The target is a carboxymuconolactone decarboxylase family protein from Actinomycetes, possibly just one domain of it. Its binding site spans several helices and the loops around them, mixing nonpolar patches with charged side chains.

Target sequence: MDADRSERLGDIADDQLTDTQRTAIQRIVSGPRGGIAGPFVPLLRSPDLMNHLQAVGAFLRFQSSLPSQAIEVAVLAVARHWDQQFEWGHHHPLAVESGVPLSVIDEIEQRQRPTSGPEALAVTWDCATMMLDTGELDDATYDAGLAVLTEQGLVELIVTVGYYTTLAFVMNVAHTPAPPGPRLTIDRPSRARLCTNFGR

The binder is a 119-residue nanobody, starting from this sequence: QVQLVESGGGLVQAGGSLRLSCAASGITVEYYHMGWYRQAPGKERELVAGILPGHTITYYADSVKGRFTISRDNAKNTVYLQMNSLKPEDTAVYYCAATKYDNGEKRYWGQGTQVTVSS

Predicted structure:
Amino acid sequence: MDADRSERLGDIADDQLTDTQRTAIQRIVSGPRGGIAGPFVPLLRSPDLMNHLQAVGAFLRFQSSLPSQAIEVAVLAVARHWDQQFEWGHHHPLAVESGVPLSVIDEIEQRQRPTSGPEALAVTWDCATMMLDTGELDDATYDAGLAVLTEQGLVELIVTVGYYTTLAFVMNVAHTPAPPGPRLTIDRPSRARLCTNFGR
Amino acid sequence: QVQLVESGGGLVQAGGSLRLSCAASGITVEYYHMGWYRQAPGKERELVAGILPGHTITYYADSVKGRFTISRDNAKNTVYLQMNSLKPEDTAVYYCAATKYDNGEKRYWGQGTQVTVSS
């Protein structure tokens, strides 16, 4: 289980924090987030990059034209795809608070199209998972996404999927500990282990 | 129900020390972004210090760096602010704050504890 893996790029002793790192933390804490955790701990190793990434994330979290439910469905789809426990545990309660039905969240966890809720969330999931699986949208999925989300919403969804994939990579490489709360059922071997077997 | 209860404030001479405590209930301080803020009369509330959830990384306002130390005792579910080399300009009401979802508008606040530093 991922809980047995040592964190990488984790804690930094107070006497090892640079002034640039301290400034980057303070900038985020003074903004709309009011704090940092999760992926921002490893990202402290590149504090200017961390600040650019947090600004994108703050836009997606607080200023997107997408309904909060669509954002959270997309984030949960990304977390399920990359088996990212921090993203799942952090966003599961946010999805519930935004009004995503528990049945939809359960379907996403089971890697199933969420047909138990609003069609707009199912179409959002279709777009997110196709991008994750293939890197693109076919014409039918693109047209459905456009109809449900508008052009602006679809662009913001694309960026949401990419942004949270970036955070998933950061946290999966860093072995970032997940918060207490909901966790993904681990239902397949690590992709890195499969890659090592493949070609070795 | 979330409650944050500050204690340890009081009157102290310049150059002295105080230790503030924030006892929490309804949350686990280890998993919240815990911070201390202060507000002097007629001024805006300002960040003083914070500590990252699940980690020991800390940060400080420039005005208190080197003099103040934030710490967390997970077993007691309590956050502390050790304030050394106090100056009259440190006089303020000090507030404990907790943020889980990295949304500052959804932050929990304590009632505050007065610190007064006499010259």

Residues are numbered sequentially along each chain, not by an antibody scheme. All structures and binding outcomes here are computed, with none measured in the lab. Each variant is compared with the baseline, the best design so far.

## Variant 1: T99Y

Binder T99, in CDR3, only grazes target R33 and G34. What does a tyrosine do here?

Prediction: Computed binding drops sharply, and no reliable pose emerges. There is probably too little room for an aromatic ring beside this target loop.

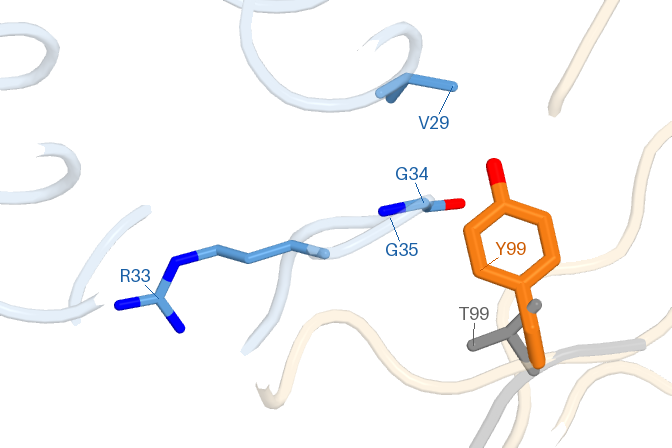
T99Y overlaid on the baseline pose near target V29, R33, G34 and G35, with the old side chain gray, the new one orange and target residues blue. These views use one predicted model apiece and draw its polar contacts as dashes; the text goes by what most predictions agree on, which may be fewer bonds.

## Variant 2: E30S

Binder E30, in CDR1, has no lasting contact with the target. Does trading it for serine matter?

Prediction: The variant ranks lower. Serine makes no lasting contact either, so the contacts do not explain the loss.

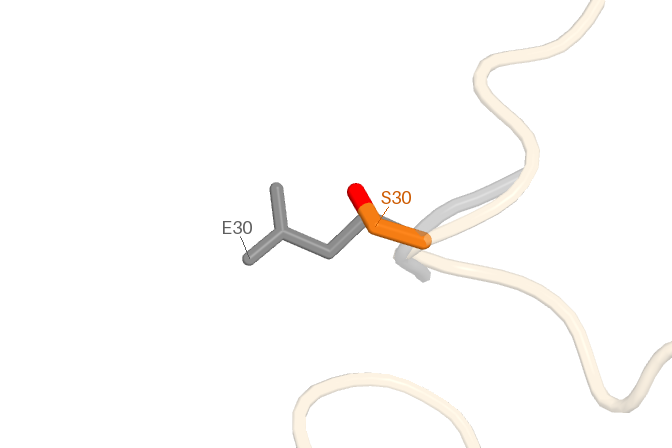
E30S, with no target residue near enough to draw.

## Variant 3: P53A

Binder P53, in CDR2, rests against target A37. How does alanine compare?

Prediction: The change is expected to reduce affinity greatly, and the binder has no dependable placement. Alanine may be too small to maintain the packing against target A37.

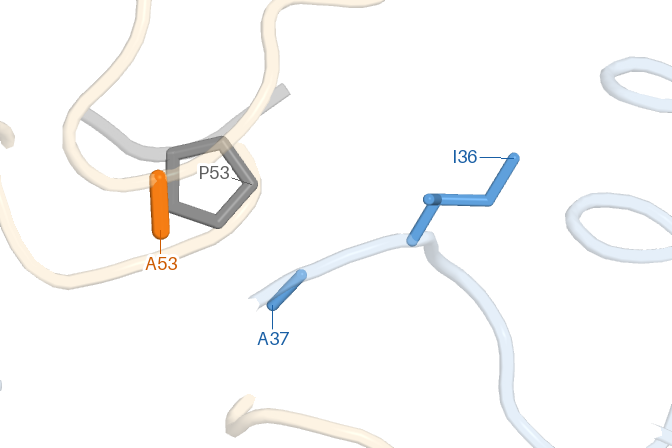
P53A beside target I36 and A37.

## Variant 4: Y59N + Y101F + N103D

Binder Y59 lies against target I25 and V29. Binder Y101 touches target H90 and L94 and hydrogen-bonds through its backbone to R61, while binder N103 pairs backbones with target R33 and touches F62. What happens when all three change?

Prediction: Computed binding goes down. N59 keeps only target I25, F101 shifts toward target G35, I36, A37 and F40 while retaining H90, and D103 merely brushes target R33. Binder P53 also leaves target A37. The lost hydrogen bonds and packing may be responsible, but no single change can be blamed.

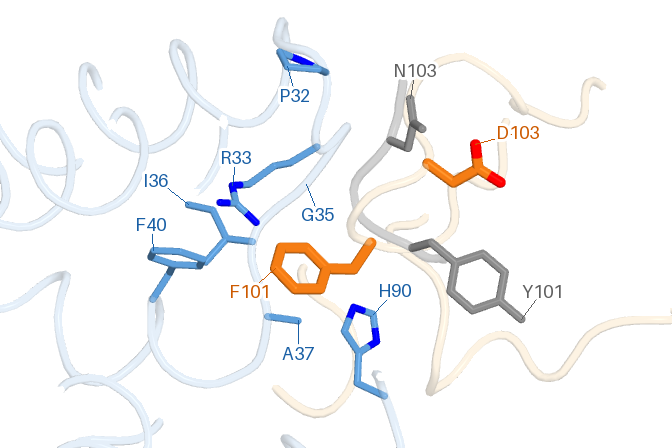
Y101F and N103D among target P32, R33, G35, I36, A37, F40 and H90.

## Variant 5: L52I + G54L + E105D

Binder L52 contacts target I36, binder G54 has no stable partner, and binder E105 skims target P32. How does this combination fare?

Prediction: It ranks higher and becomes the baseline. I52 keeps target I36, L54 reaches target P179, and D105 makes no persistent contact. Added nonpolar packing on the proline is a plausible reason, though the three changes are not tested separately.

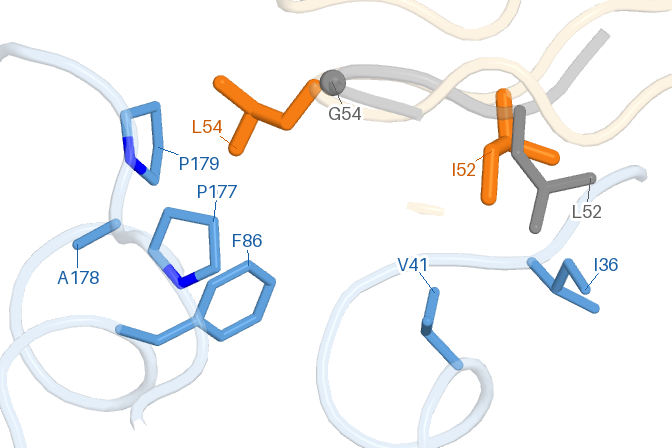
L52I and G54L with target I36, V41, F86, P177, A178 and P179.

## Variant 6: T56Y

Binder T56 touches target D11 and hydrogen-bonds to it through both backbone and side chain. What follows from putting tyrosine there?

Prediction: Computed binding is about unchanged, so the baseline stays. Y56 retains the backbone bond and the packing, while binder I57 gains target L44 and binder Y101 gains target F86. The side-chain bond seems dispensable, or else these gains offset its loss.

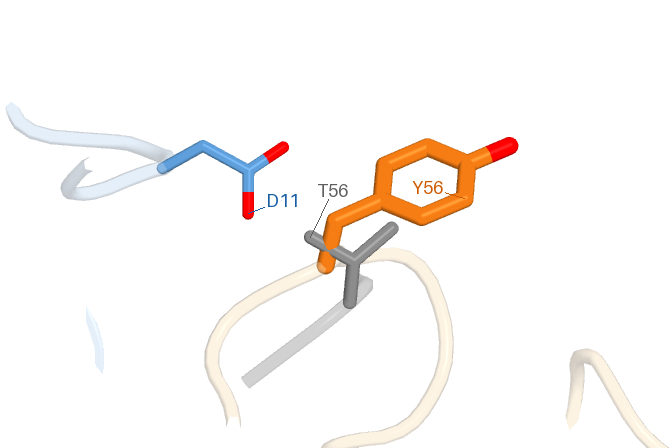
T56Y next to target D11.

## Variant 7: D102S + G104Y + R107M

The backbone of binder D102 hydrogen-bonds to target R61, binder G104 pairs backbones with target P32 and R33, and binder R107 lightly touches target G34. What do these CDR3 changes bring?

Prediction: The variant ranks far lower, with no trustworthy pose. Tyrosine may crowd the close backbone pairing that glycine allows, and serine removes a negative charge near target arginines. Their separate effects are unknown.

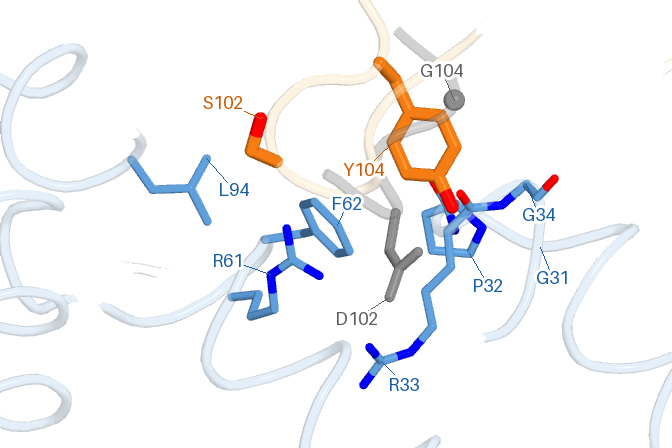
D102S and G104Y overlaid on the baseline pose near target G31, P32, R33, G34, R61, F62 and L94.

## Variant 8: Y101K + D102K + N103Y

Binder Y101 lies on target P93 and L94, and both it and binder D102 make backbone hydrogen bonds to target R61. Binder N103 bonds to the backbone of target R33 and touches F62. How does the site respond to two lysines and a tyrosine?

Prediction: Computed binding falls steeply, and the complex cannot be placed with confidence. Repulsion between the lysines and target R33 and R61 is a reasonable suspect, although the aromatic swaps could contribute.

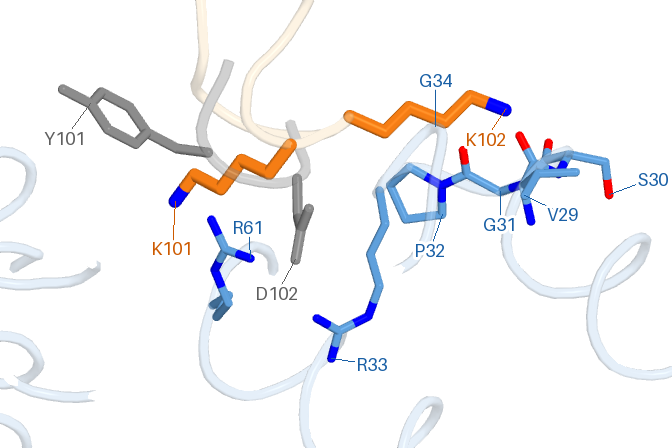
D102K and Y101K overlaid on the baseline pose near target V29, S30, G31, P32, R33, G34 and R61.

## Variant 9: K100F

Binder K100 has no consistent target partner. What is the effect of phenylalanine?

Prediction: This change is expected to enhance affinity and is carried forward. F100 itself only brushes target P179, but other contacts appear: binder H33 with target V29, binder Y101 with target F86, and a hydrogen bond from binder T99 to the backbone of target G34. The benefit may be indirect, through a better-seated CDR3.

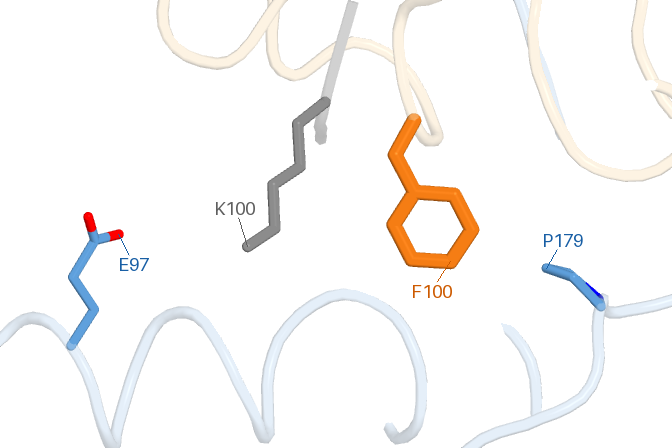
K100F with target E97 and P179.

## Variant 10: L54Y + I57T + Y101H

Binder L54 covers target P177, A178 and P179. Binder I57 touches target D11, I12 and L17, with a backbone bond to D11. Binder Y101 contacts target F86, G89, H90 and P179 and bonds to the H90 backbone. Where do more polar replacements lead?

Prediction: Computed binding goes down. Y54 moves to target F86, P179 and P180, T57 trades packing for extra hydrogen bonds, and H101 leaves target F86 and P179 for P93 and L94. Binder N103 loses its bonds to target R61 and H90. The new polar contacts apparently fail to repay these losses, though the cause cannot be assigned to one change.

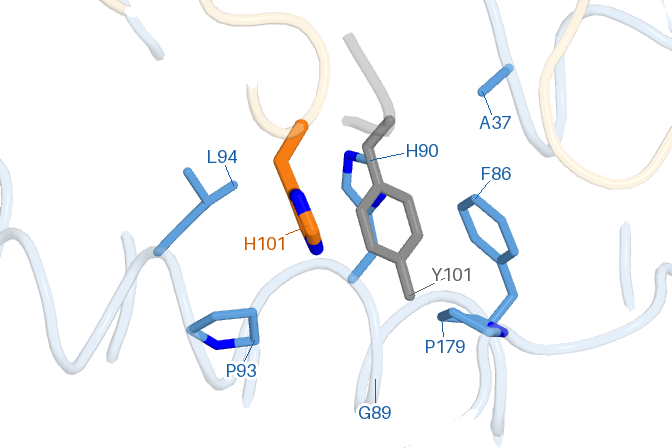
Y101H among target A37, F86, G89, H90, P93, L94 and P179.

## Variant 11: N103L

Binder N103 hydrogen-bonds to target R61 and H90 and touches L94. How does the similarly sized leucine do?

Prediction: It ranks lower. L103 lies against target H90 and L94 but cannot form those bonds, and binder Y31 and L54 both lose target P179. This pocket likely favors a hydrogen-bonding side chain.

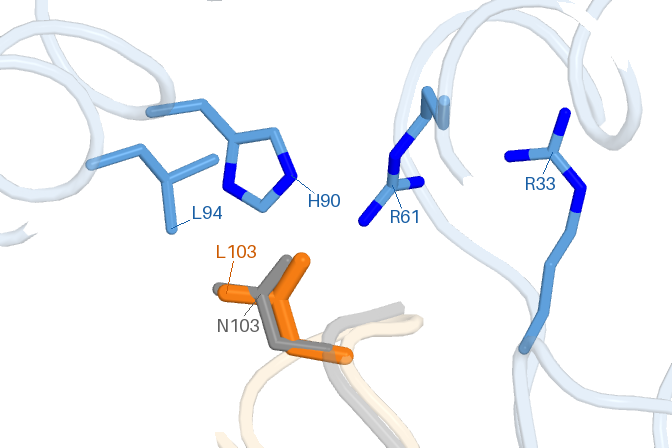
N103L with target R33, R61, H90 and L94.

## Variant 12: Y59I

Binder Y59 sits on target I25 and V29. What difference does isoleucine make?

Prediction: Computed binding holds roughly level, and the change is not kept. I59 touches only target I25, while contacts elsewhere come and go. A smaller nonpolar side chain seems sufficient on this helix.

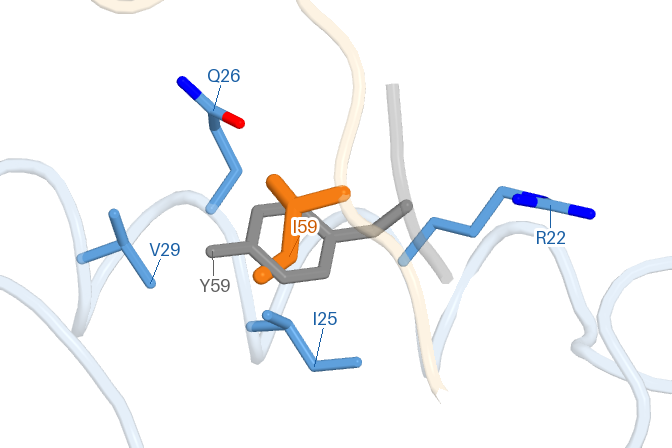
Y59I beside target R22, I25, Q26 and V29.

## Variant 13: H33N

Binder H33, in CDR1, contacts target V29 and G35. What happens with asparagine?

Prediction: Computed binding goes up, giving a new baseline. N33 keeps target G35 and hydrogen-bonds to the backbone of target I36. The compact amide may suit this exposed backbone well enough to outweigh lost contacts, including binder I57 with target D11 and I12 and the salt bridge from binder K65 to target D19.

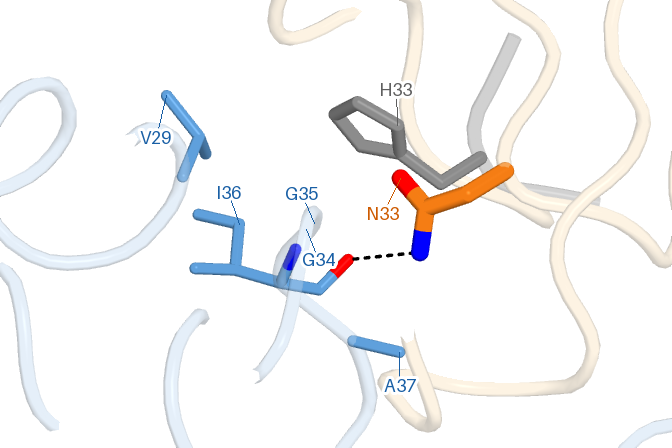
H33N with target V29, G34, G35, I36 and A37.

## Variant 14: N103D

Binder N103 still bonds to target R61 and H90 and touches L94. What does a negative charge do here?

Prediction: The variant ranks about the same, so asparagine stays. D103 forms a salt bridge with target R61 and keeps the H90 bond and L94 contact. Read alongside N103L, this suggests that hydrogen bonding matters more than charge.

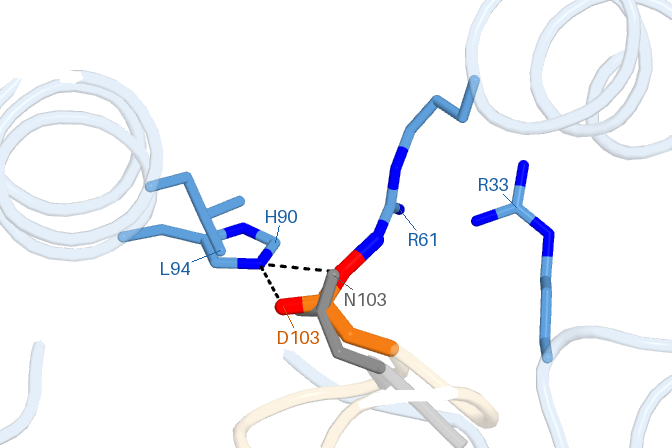
N103D with target R33, R61, H90 and L94.

## Variant 15: P53I

Binder P53 remains against target A37. How does isoleucine fare in its place?

Prediction: Little change in affinity is expected, and the baseline stands. I53 keeps target A37 and reaches P179, while binder I52 also meets A37. Since alanine ranked far lower in the starting design, nonpolar bulk may matter more than the proline ring itself.

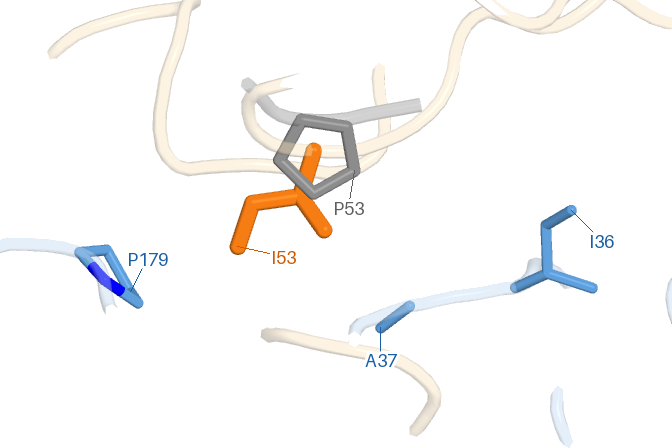
P53I beside target I36, A37 and P179.

## What the predictions favor

The best design is variant 13, carrying H33N + L52I + G54L + K100F + E105D. It ranks far above the start, with a confidently modelled interface.

Final sequence: QVQLVESGGGLVQAGGSLRLSCAASGITVEYYNMGWYRQAPGKERELVAGIIPLHTITYYADSVKGRFTISRDNAKNTVYLQMNSLKPEDTAVYYCAATFYDNGDKRYWGQGTQVTVSS

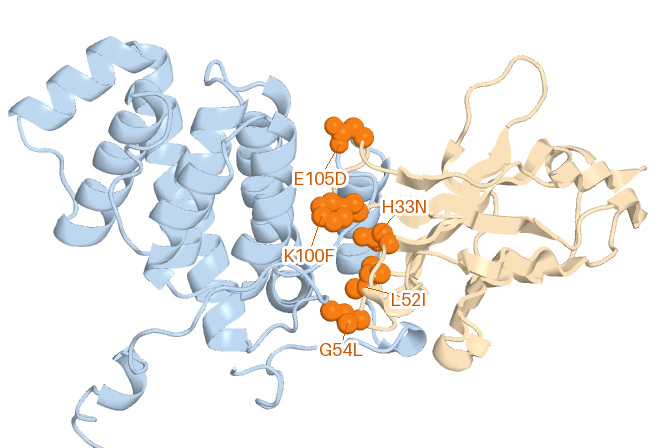
The final complex, with the target pale blue, the binder pale orange and side chains that differ from the start as orange spheres.

The predictions favor close backbone contact along the target loop from P32 to I36, supplied by binder G104 and a compact, polar N33. Beside it, binder I52 and P53 cover target I36 and A37, with isoleucine also tolerated at 53.

Nonpolar and aromatic side chains suit the neighboring surface. Binder L54 lies along target P177 to P179, F100 now meets target H90 and P93, and Y101 spans target F86, H90 and P179. Target R33 and R61 pair with the acidic binder D102, while R61 and H90 favor asparagine or aspartate at binder 103. Binder H55, T56 and T58 add hydrogen bonds to target E7, D11 and D14, and positions 56 and 59 allow some variety.

The predictions argue against tyrosine at binder 99, alanine at 53, leucine at 103 and, for unclear reasons, serine at 30. Bulk at 104 and lysines at 101 and 102 also look best avoided, though that evidence comes only from combined changes.